An antibody Fv against a Deinococcus GSKIP domain-containing protein

The starting design is an antibody Fv that sits across a mostly helical face of its target, a GSKIP domain-containing protein from Deinococcus. Every structure and binding outcome here is computed, with no experimental measurement behind it.

Target: MNVTRHFSDTRTPEGRVRFLLSSDRVQLRAEGKGWQHQSNHQSLEEAANFLAVVPNIPQRLYEQTLGDLEQQLAFAGAA

Starting design: VH: QVQLVQSGAEVKKPGASVKVSCKAFGYSFTSSSIHWVRQAPGQGLEWVGWIYPFLGGTNYAQKFQGRVTMTRDTSISTAYMELSRLRSDDTAVYYCARYNVRIYALDIWGQGTMVTVSS VL: DIQMTQSPSSVSASVGDRVTIACRASESVYSDFNWYQQRPGKAPQLLIYAASNLQSGVPSRFSGSGSGTDFTLTINSLQPEDFATYYCQQDYITPFTFGGGTKLEIK

This is the structural model for those sequences.
């Protein structure tokens, strides 16, 4: 069975966005007041670009998520 | 000094395309979204869309969906907006603006690019 | 889409006056709300962010208030350089939307 790992988990007052990695896919989970979204993608880039068009996502949650993701990718590249 | 510098004015015929550039100076280009806002002569502000340069994600106002493409070149800290199938009512000043993630607002604006669409 | 209804569309005032501009969102934008000033022939400039916070360099005679759907910009002791057009904007969800503008003219 594939092991799913949190790559990034962003929380703000507006909601929460998680990127979960398994050996062959990326799961995007996003949620806030009155909305939620879950999808699978071939890469972090594909998942992040899909997040840009998720209906009802507050802009502040999106911007914070991309900032957190950028930091995680820089950190992982350095390790 | 943080600033956004846009390409020069354009005159186009109906049916043509225009591509406007927006070069960023003095901040981390990849870490803030770039928004495009237009203003027709004597009119208010109209949001066109945004690009997040880090991974190139975009979001467009439905009015422009299918006619606008936003791209970027991170190696030269430059964002682009291309609008196709131009009509006379696309005549406007097109602004790029940075969405500052510390305050959450469009805090730095380019000088604007006048695009004139006429027969 | 969230509609922003701004009033009045224009106002005439004298130097030293107090001016109030209103903006109403068609649904709650919480405090994800900004004010911009635009002088003739210039790009807009950020004035107030998050409903009530003054941008760096903005004089203290400007203030913003409100949350949810009803927002107000107030200019105390109007100065000659304040004659411009003012726009409200929500940045809660896309598409970002602006009010129709308020042109402030010298009486």
């Amino acid at each position: 069975m594939n092991v799913t790992r949190h790559f990034s988990d962003t929380r703000t007052p507006e909601g929460r966005v998680r990127f979960l990695l398994s050996s062959d896919r990326v799961q995007l989970r996003a949620e806030g007041k009155g909305w939620q979204h879950q999808s699978n993608h071939q890469s972090l880039e594909e998942a992040a670009n899909f997040l840009a068009v998720v209906p009802n996502i507050p802009q502040r949650l999106y911007e914070q998520t991309l900032g957190d993701l950028e930091q995680q990718l820089a950190f992982a590249g350095a390790a | 000094q943080v600033q956004l510098v846009q390409s020069g004015a354009e005159v186009k015929k109906p049916g043509a395309s225009v591509k406007v550039s927006c070069k960023a100076f003095g901040y981390s280009f990849t870490s803030s979204s770039i928004h495009w806002v237009r203003q027709a002569p004597g009119q208010g502000l109209e949001w066109v869309g945004w690009i997040y340069p880090f991974l190139g994600g975009t979001n467009y106002a439905q009015k422009f969906q299918g006619r606008v493409t936003m791209t970027r070149d991170t190696s030269i800290s430059t964002a682009y907006m291309e609008l196709s199938r131009l009509r006379s009512d696309d005549t406007a000043v097109y602004y790029c603006a940075r969405y500052n993630v510390r305050i959450y607002a469009l805090d730095i604006w380019g000088q604007g690019t006048m695009v004139t669409v006429s027969s | 889409d969230i509609q922003m209804t701004q009033s009045p569309s224009s106002v005439s005032a004298s130097v030293g006056d107090r001016v109030t501009i209103a903006c109403r969102a068609s649904e709650s934008v919480y405090s994800d709300f900004n004010w911009y000033q635009q002088r003739p022939g210039k790009a807009p400039q950020l004035l107030i962010y998050a409903a009530s916070n003054l941008q760096s360099g903005v004089p203290s005679r400007f203030s913003g208030s409100g949350s949810g759907t009803d927002f107000t910009l107030t200019i105390n002791s109007l100065q000659p350089e304040d004659f411009a057009t003012y726009y409200c904007q929500q940045d809660y969800i896309t598409p970002f939307t602006f009010g129709g503008g308020t042109k402030l003219e010298i009486k």

Numbering is sequential along each chain, without an antibody scheme. Heavy Trp50, Tyr52 and Phe54 cover the target from Gln59 to Leu73, while heavy Thr30 and Ser31 hydrogen-bond to its Glu70. Heavy Tyr99 and light Phe96 meet at target Gln59, and heavy Tyr104 and light Asp32 at target Arg60.

Problem: If heavy phenylalanine 54 to isoleucine and heavy valine 101 to leucine are the only changes, does binding stay the same?

Solution: No, predicted binding falls sharply. Phe54 lies against target Glu70 and Leu73, and Val101 against target Glu63. The variant has no reliable pose. Both positions stay hydrophobic, which suggests that shape matters at one or both.

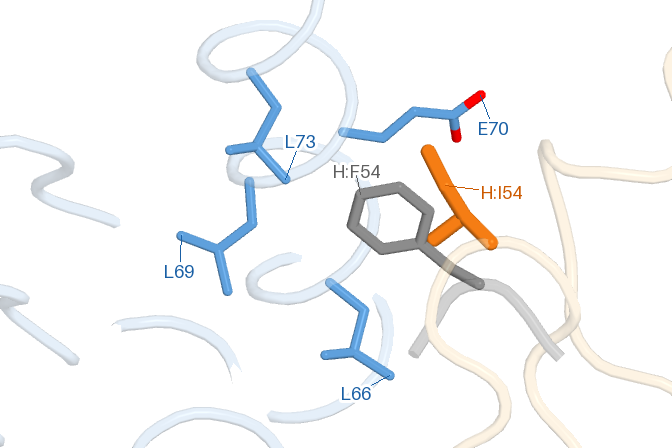
Heavy phenylalanine 54 to isoleucine, with the old side chain gray, the new one orange and target residues, including Glu70 and Leu73, blue. Here and below, any dashes link polar atoms that lie close in one sampled model; only those that persist from model to model count as bonds in the text.

Problem: Does the heavy tyrosine 99 to asparagine variant bind more tightly than the incumbent, our best design so far?

Solution: No, modelled binding is far weaker. The tyrosine rests on target Gln59 and Glu63, and without it no convincing pose emerges. A short amide probably cannot replace the ring's broad surface.

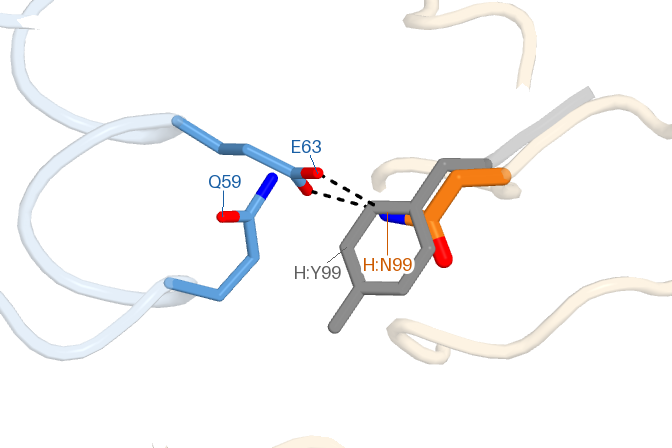
Heavy tyrosine 99 to asparagine, beside target Gln59 and Glu63.

Problem: If we introduce heavy leucine 55 to phenylalanine and heavy tyrosine 104 to aspartate, does binding go down?

Solution: Yes, it is predicted to drop steeply. Leu55 touches target Glu45 and bonds through its backbone to Asn49; Tyr104 lies on target Arg60 and hydrogen-bonds to Gln64. The variant's placement is uncertain, and neither substitution can be blamed alone.

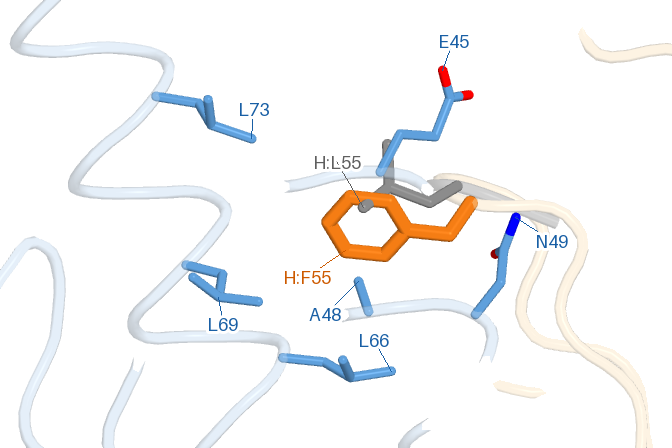
Heavy leucine 55 to phenylalanine, near target Glu45 and Asn49.

Problem: Would the Fv bind better or worse after light tyrosine 92 to valine?

Solution: Much worse, by prediction. Tyr92 covers target Pro58 and makes a backbone-to-backbone hydrogen bond with target Gln59. No dependable pose results; perhaps valine, short and branched near the backbone, covers the proline poorly.

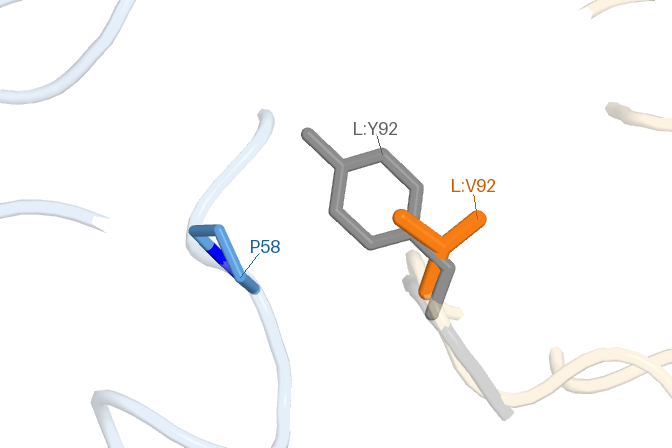
Light tyrosine 92 to valine, laid onto the incumbent's pose beside target Pro58.

Problem: With heavy serine 33 to tyrosine and heavy phenylalanine 54 to threonine, is binding tightened or loosened?

Solution: Greatly loosened, in the model. Ser33 hydrogen-bonds to target Glu63, and Phe54 reaches target Leu73. Crowding at the first site or lost hydrophobic cover at the second is plausible, but no trustworthy pose tells us which.

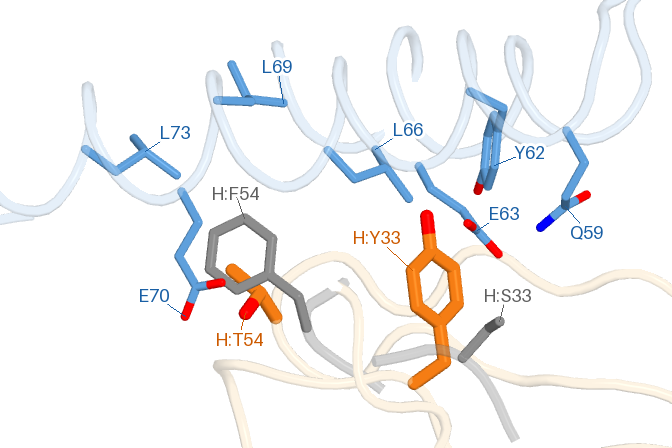
Heavy serine 33 to tyrosine and phenylalanine 54 to threonine, along target Glu63, Glu70 and Leu73.

Problem: If only heavy glycine 57 to alanine and light phenylalanine 33 to leucine are made, is binding unchanged?

Solution: No, computed binding decreases greatly. The Gly57 backbone bonds to target Asn49, while Phe33 has no lasting target contact. The variant cannot be placed reliably; either substitution might disturb its loop's shape.

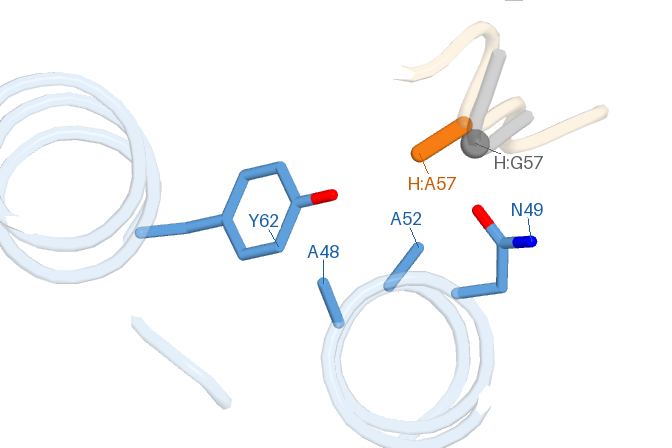
Heavy glycine 57 to alanine, near target Asn49, Ala52 and Tyr62.

Problem: Does a variant with heavy tyrosine 104 to aspartate and light phenylalanine 96 to tyrosine bind more tightly?

Solution: No, predicted binding is far weaker. Asp104 gains a salt bridge to target Arg60, but gives up the bond to Gln64 and approaches the target's like-charged Glu14. Tyr96 keeps the contact with target Gln59, while heavy Thr30 and Ser31 lose their bonds to target Glu70. A new salt bridge evidently does not guarantee a net gain.

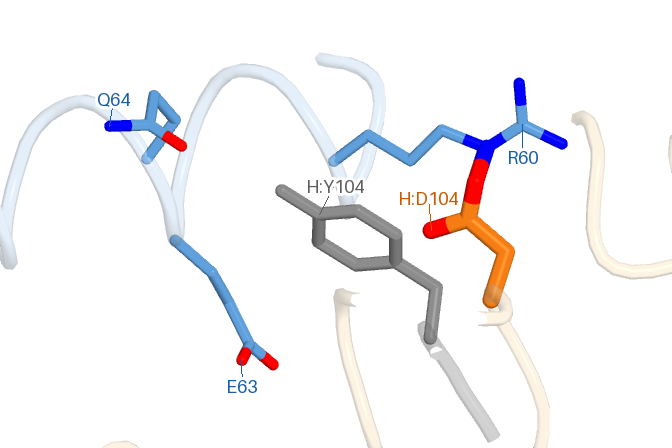
Heavy tyrosine 104 to aspartate, beside target Arg60 and Gln64.

Problem: If we introduce heavy serine 33 to lysine and light isoleucine 93 to valine, does binding go down?

Solution: No, it holds about steady in the model, and the incumbent stays. Lys33 replaces a hydrogen bond to target Glu63 with a salt bridge and leans on Tyr62. Val93 firms up a marginal contact with target Asn56. Losses elsewhere, including the heavy Trp50 bond to target Gln59, may cancel these gains.

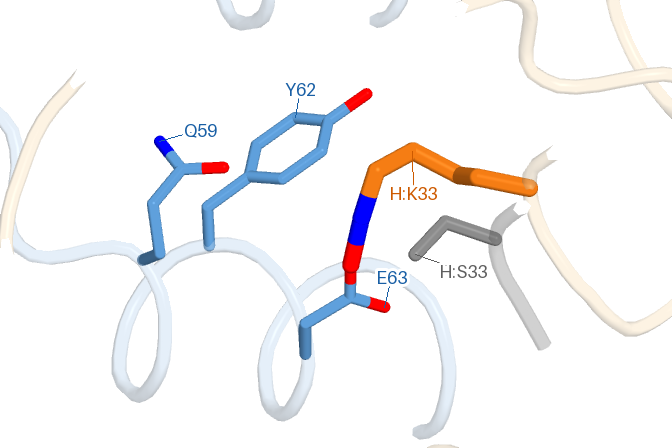
Heavy serine 33 to lysine, beside target Tyr62 and Glu63.

Problem: Is binding better or worse after heavy tyrosine 99 to glutamine and light aspartate 32 to serine?

Solution: Far worse, as computed, with no credible pose. The variant removes both the ring on target Gln59 and Glu63 and the charge paired with target Arg60. The earlier asparagine result makes the ring a suspect, without isolating it here.

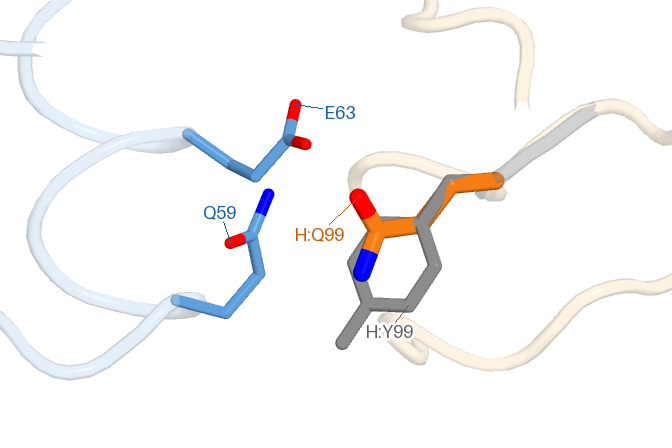
Heavy tyrosine 99 to glutamine, laid onto the incumbent's pose by target Gln59 and Glu63.

Problem: Do heavy leucine 55 to tyrosine and light aspartate 32 to glutamate tighten or loosen binding?

Solution: They loosen predicted binding severely. Leu55 meets target Glu45, and Asp32 pairs with target Arg60. Both replacements are larger and may fit poorly, though the new pose is too uncertain to say.

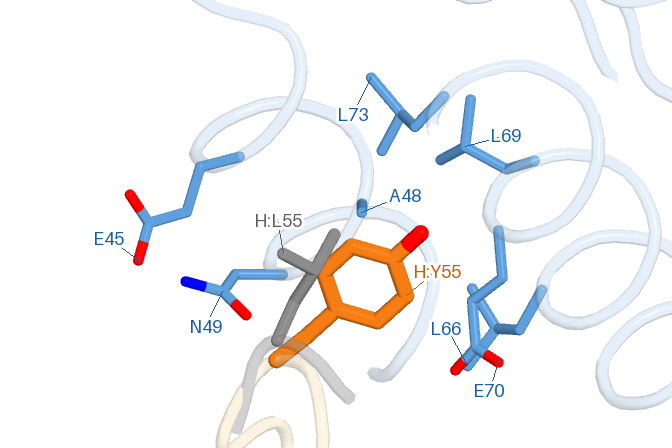
Heavy leucine 55 to tyrosine, near target Glu45, Asn49 and Leu69.

Problem: With heavy phenylalanine 54 to asparagine and heavy tyrosine 99 to asparagine, does binding remain the same?

Solution: No, a large decrease is predicted, with no settled pose. Small amides replace the rings on target Glu70 and Leu73 and on Gln59 and Glu63. Asn99 alone is already costly, so the share due to Asn54 is unknown.

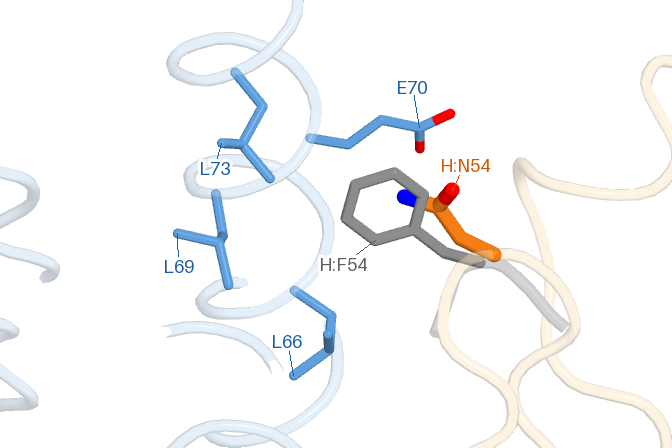
Heavy phenylalanine 54 to asparagine, laid onto the incumbent's pose by target Glu70 and Leu73.

Problem: Does a variant with heavy tyrosine 104 to serine and light aspartate 32 to alanine bind more tightly?

Solution: Yes, modelled binding is tighter, and this becomes the incumbent. Ser104 only grazes target Arg60, and Ala32 abandons the salt bridge to it, but an acid near target Glu14 is gone too. Heavy Val101 gains a backbone bond to target Arg60 and contact with Gln64, and heavy Phe54 reaches target Leu69. Reduced repulsion and closer seating may outweigh the losses.

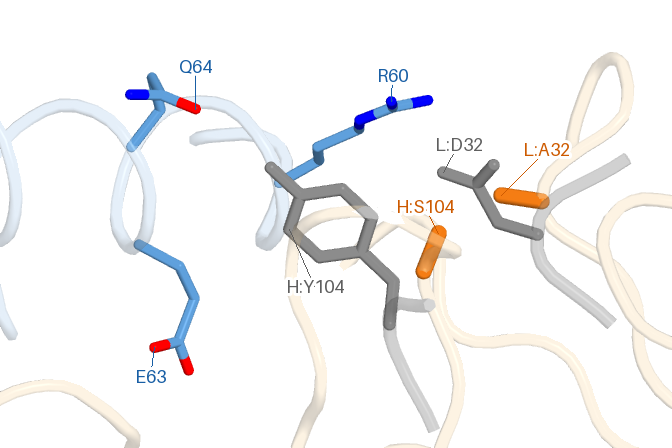
Heavy tyrosine 104 to serine and light aspartate 32 to alanine, near target Arg60 and Gln64.

Problem: If we now introduce heavy glycine 57 to alanine and light tyrosine 92 to leucine, does binding go down?

Solution: Yes, predicted binding drops. Leu92 preserves the contacts with target Pro58 and Gln59, and position 57 shifts from brushing target Asn49 to brushing Tyr62. Heavy Trp50 loses its contact with target Ala52 and its bond to Gln59, so the cost may be indirect.

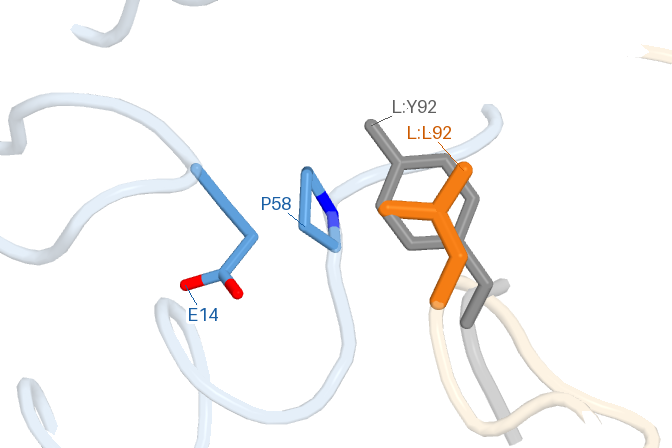
Light tyrosine 92 to leucine, beside target Glu14 and Pro58.

Problem: Would the Fv bind better or worse after light tyrosine 92 to aspartate?

Solution: Far worse, the model indicates, and no reliable pose remains. Like valine, aspartate probably covers target Pro58 less well than the ring does, and its charge may also repel target Glu14.

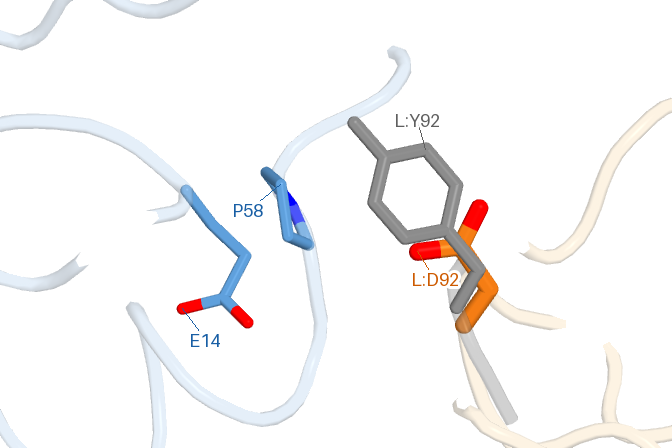
Light tyrosine 92 to aspartate, beside target Glu14 and Pro58.

Problem: With heavy threonine 30 to asparagine, is binding tightened or loosened?

Solution: Loosened, by the look of the prediction. Threonine hydrogen-bonds to target Glu70, whereas asparagine hardly touches it. An amide can donate such a bond, but its geometry seems unsuitable here.

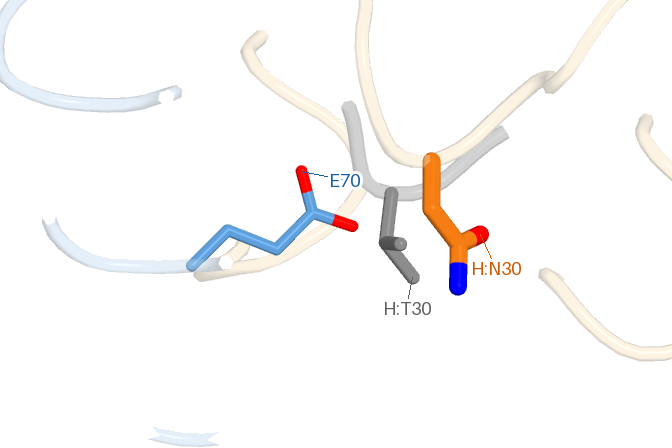
Heavy threonine 30 to asparagine, beside target Glu70.

Problem: If heavy tyrosine 99 to asparagine and heavy valine 101 to glutamate are the only differences, does binding stay the same?

Solution: No, computed binding decreases. Asn99 trades the ring's packing for a hydrogen bond to target Glu63. Glu101 loses valine's hold on target Arg60 and Gln64 and merely skims Glu63, which may repel it. Heavy Thr30, Ser31 and Ser33 also lose their hydrogen bonds.

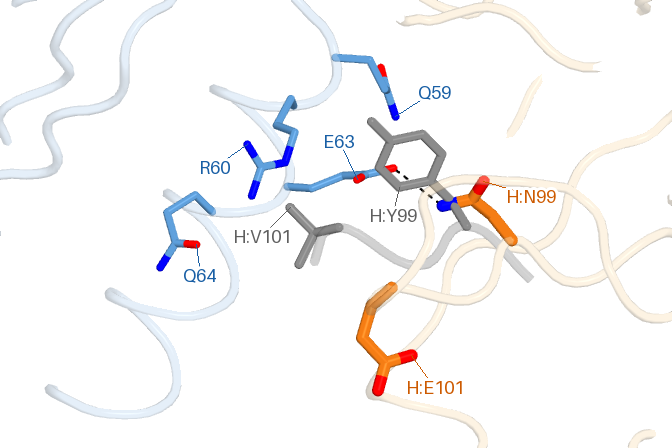
Heavy tyrosine 99 to asparagine and valine 101 to glutamate, near target Gln59, Arg60 and Glu63.

Problem: Does a variant with heavy serine 104 to aspartate and light threonine 94 to serine bind more tightly?

Solution: Yes, it is predicted to, and both substitutions carry forward. Asp104 settles against target Arg60, which serine only grazes, while position 94 still scarcely meets target Gln59. Neither substitution is tested alone. The earlier Asp104 variants retain light Asp32 and carry other changes, so this aspartate's value probably depends on its surroundings.

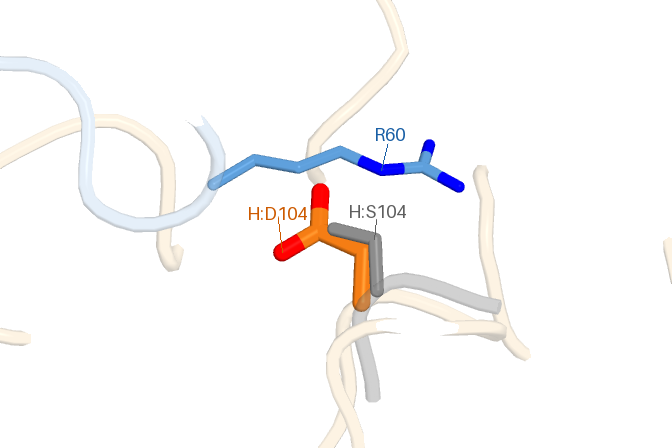
Heavy serine 104 to aspartate, beside target Arg60.

Problem: If we introduce light serine 31 to aspartate, does binding go down?

Solution: No, predicted binding goes up, and the substitution is kept. Ser31 has no stable target contact, whereas Asp31 makes a salt bridge and a backbone hydrogen bond to target Arg60. Heavy Asp104 now forms a salt bridge there too. Arginine's broad charged group can engage both acids, which likely explains the gain.

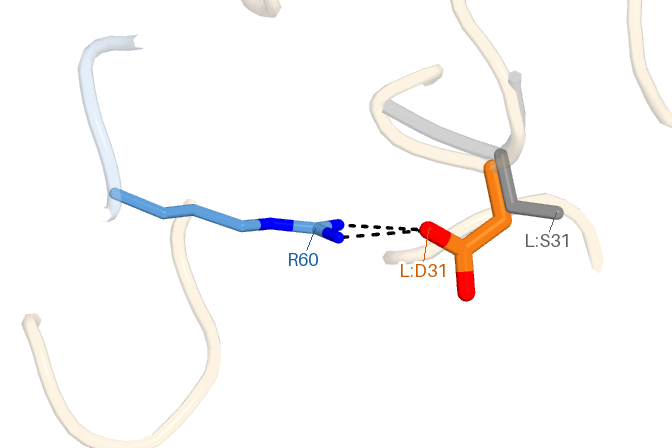
Light serine 31 to aspartate, beside target Arg60.

This variant is the best overall, predicted to bind far better than the start, with a confidently modelled interface. Its net changes are heavy tyrosine 104 to aspartate and, in the light chain, serine 31 to aspartate, aspartate 32 to alanine and threonine 94 to serine.

Final design: VH: QVQLVQSGAEVKKPGASVKVSCKAFGYSFTSSSIHWVRQAPGQGLEWVGWIYPFLGGTNYAQKFQGRVTMTRDTSISTAYMELSRLRSDDTAVYYCARYNVRIDALDIWGQGTMVTVSS VL: DIQMTQSPSSVSASVGDRVTIACRASESVYDAFNWYQQRPGKAPQLLIYAASNLQSGVPSRFSGSGSGTDFTLTINSLQPEDFATYYCQQDYISPFTFGGGTKLEIK

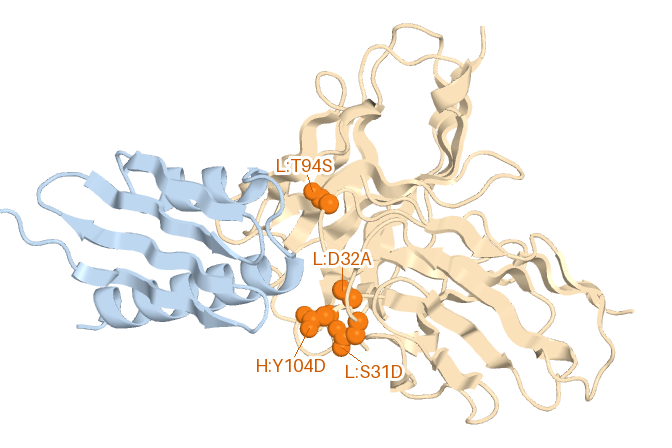
The final complex, with the target pale blue, the binder pale orange and side chains that differ from the start as orange spheres.

What, then, does this target want? The predictions favor tyrosine at heavy 99, over target Gln59 and Glu63, and at light 92, over target Pro58. They favor threonine at heavy 30 for bonding to target Glu70. The best design also retains heavy Trp50, Tyr52, Phe54, Leu55, Gly57 and Val101 and light Phe96 against the target, though none is tested alone.

Around target Arg60, the predictions favor aspartates at light 31 and heavy 104, alongside a small, neutral residue at light 32. They argue against shortening the tyrosines at heavy 99 and light 92 and, more tentatively, against aromatic bulk at heavy 55 or acids close to the target's Glu14 and Glu63.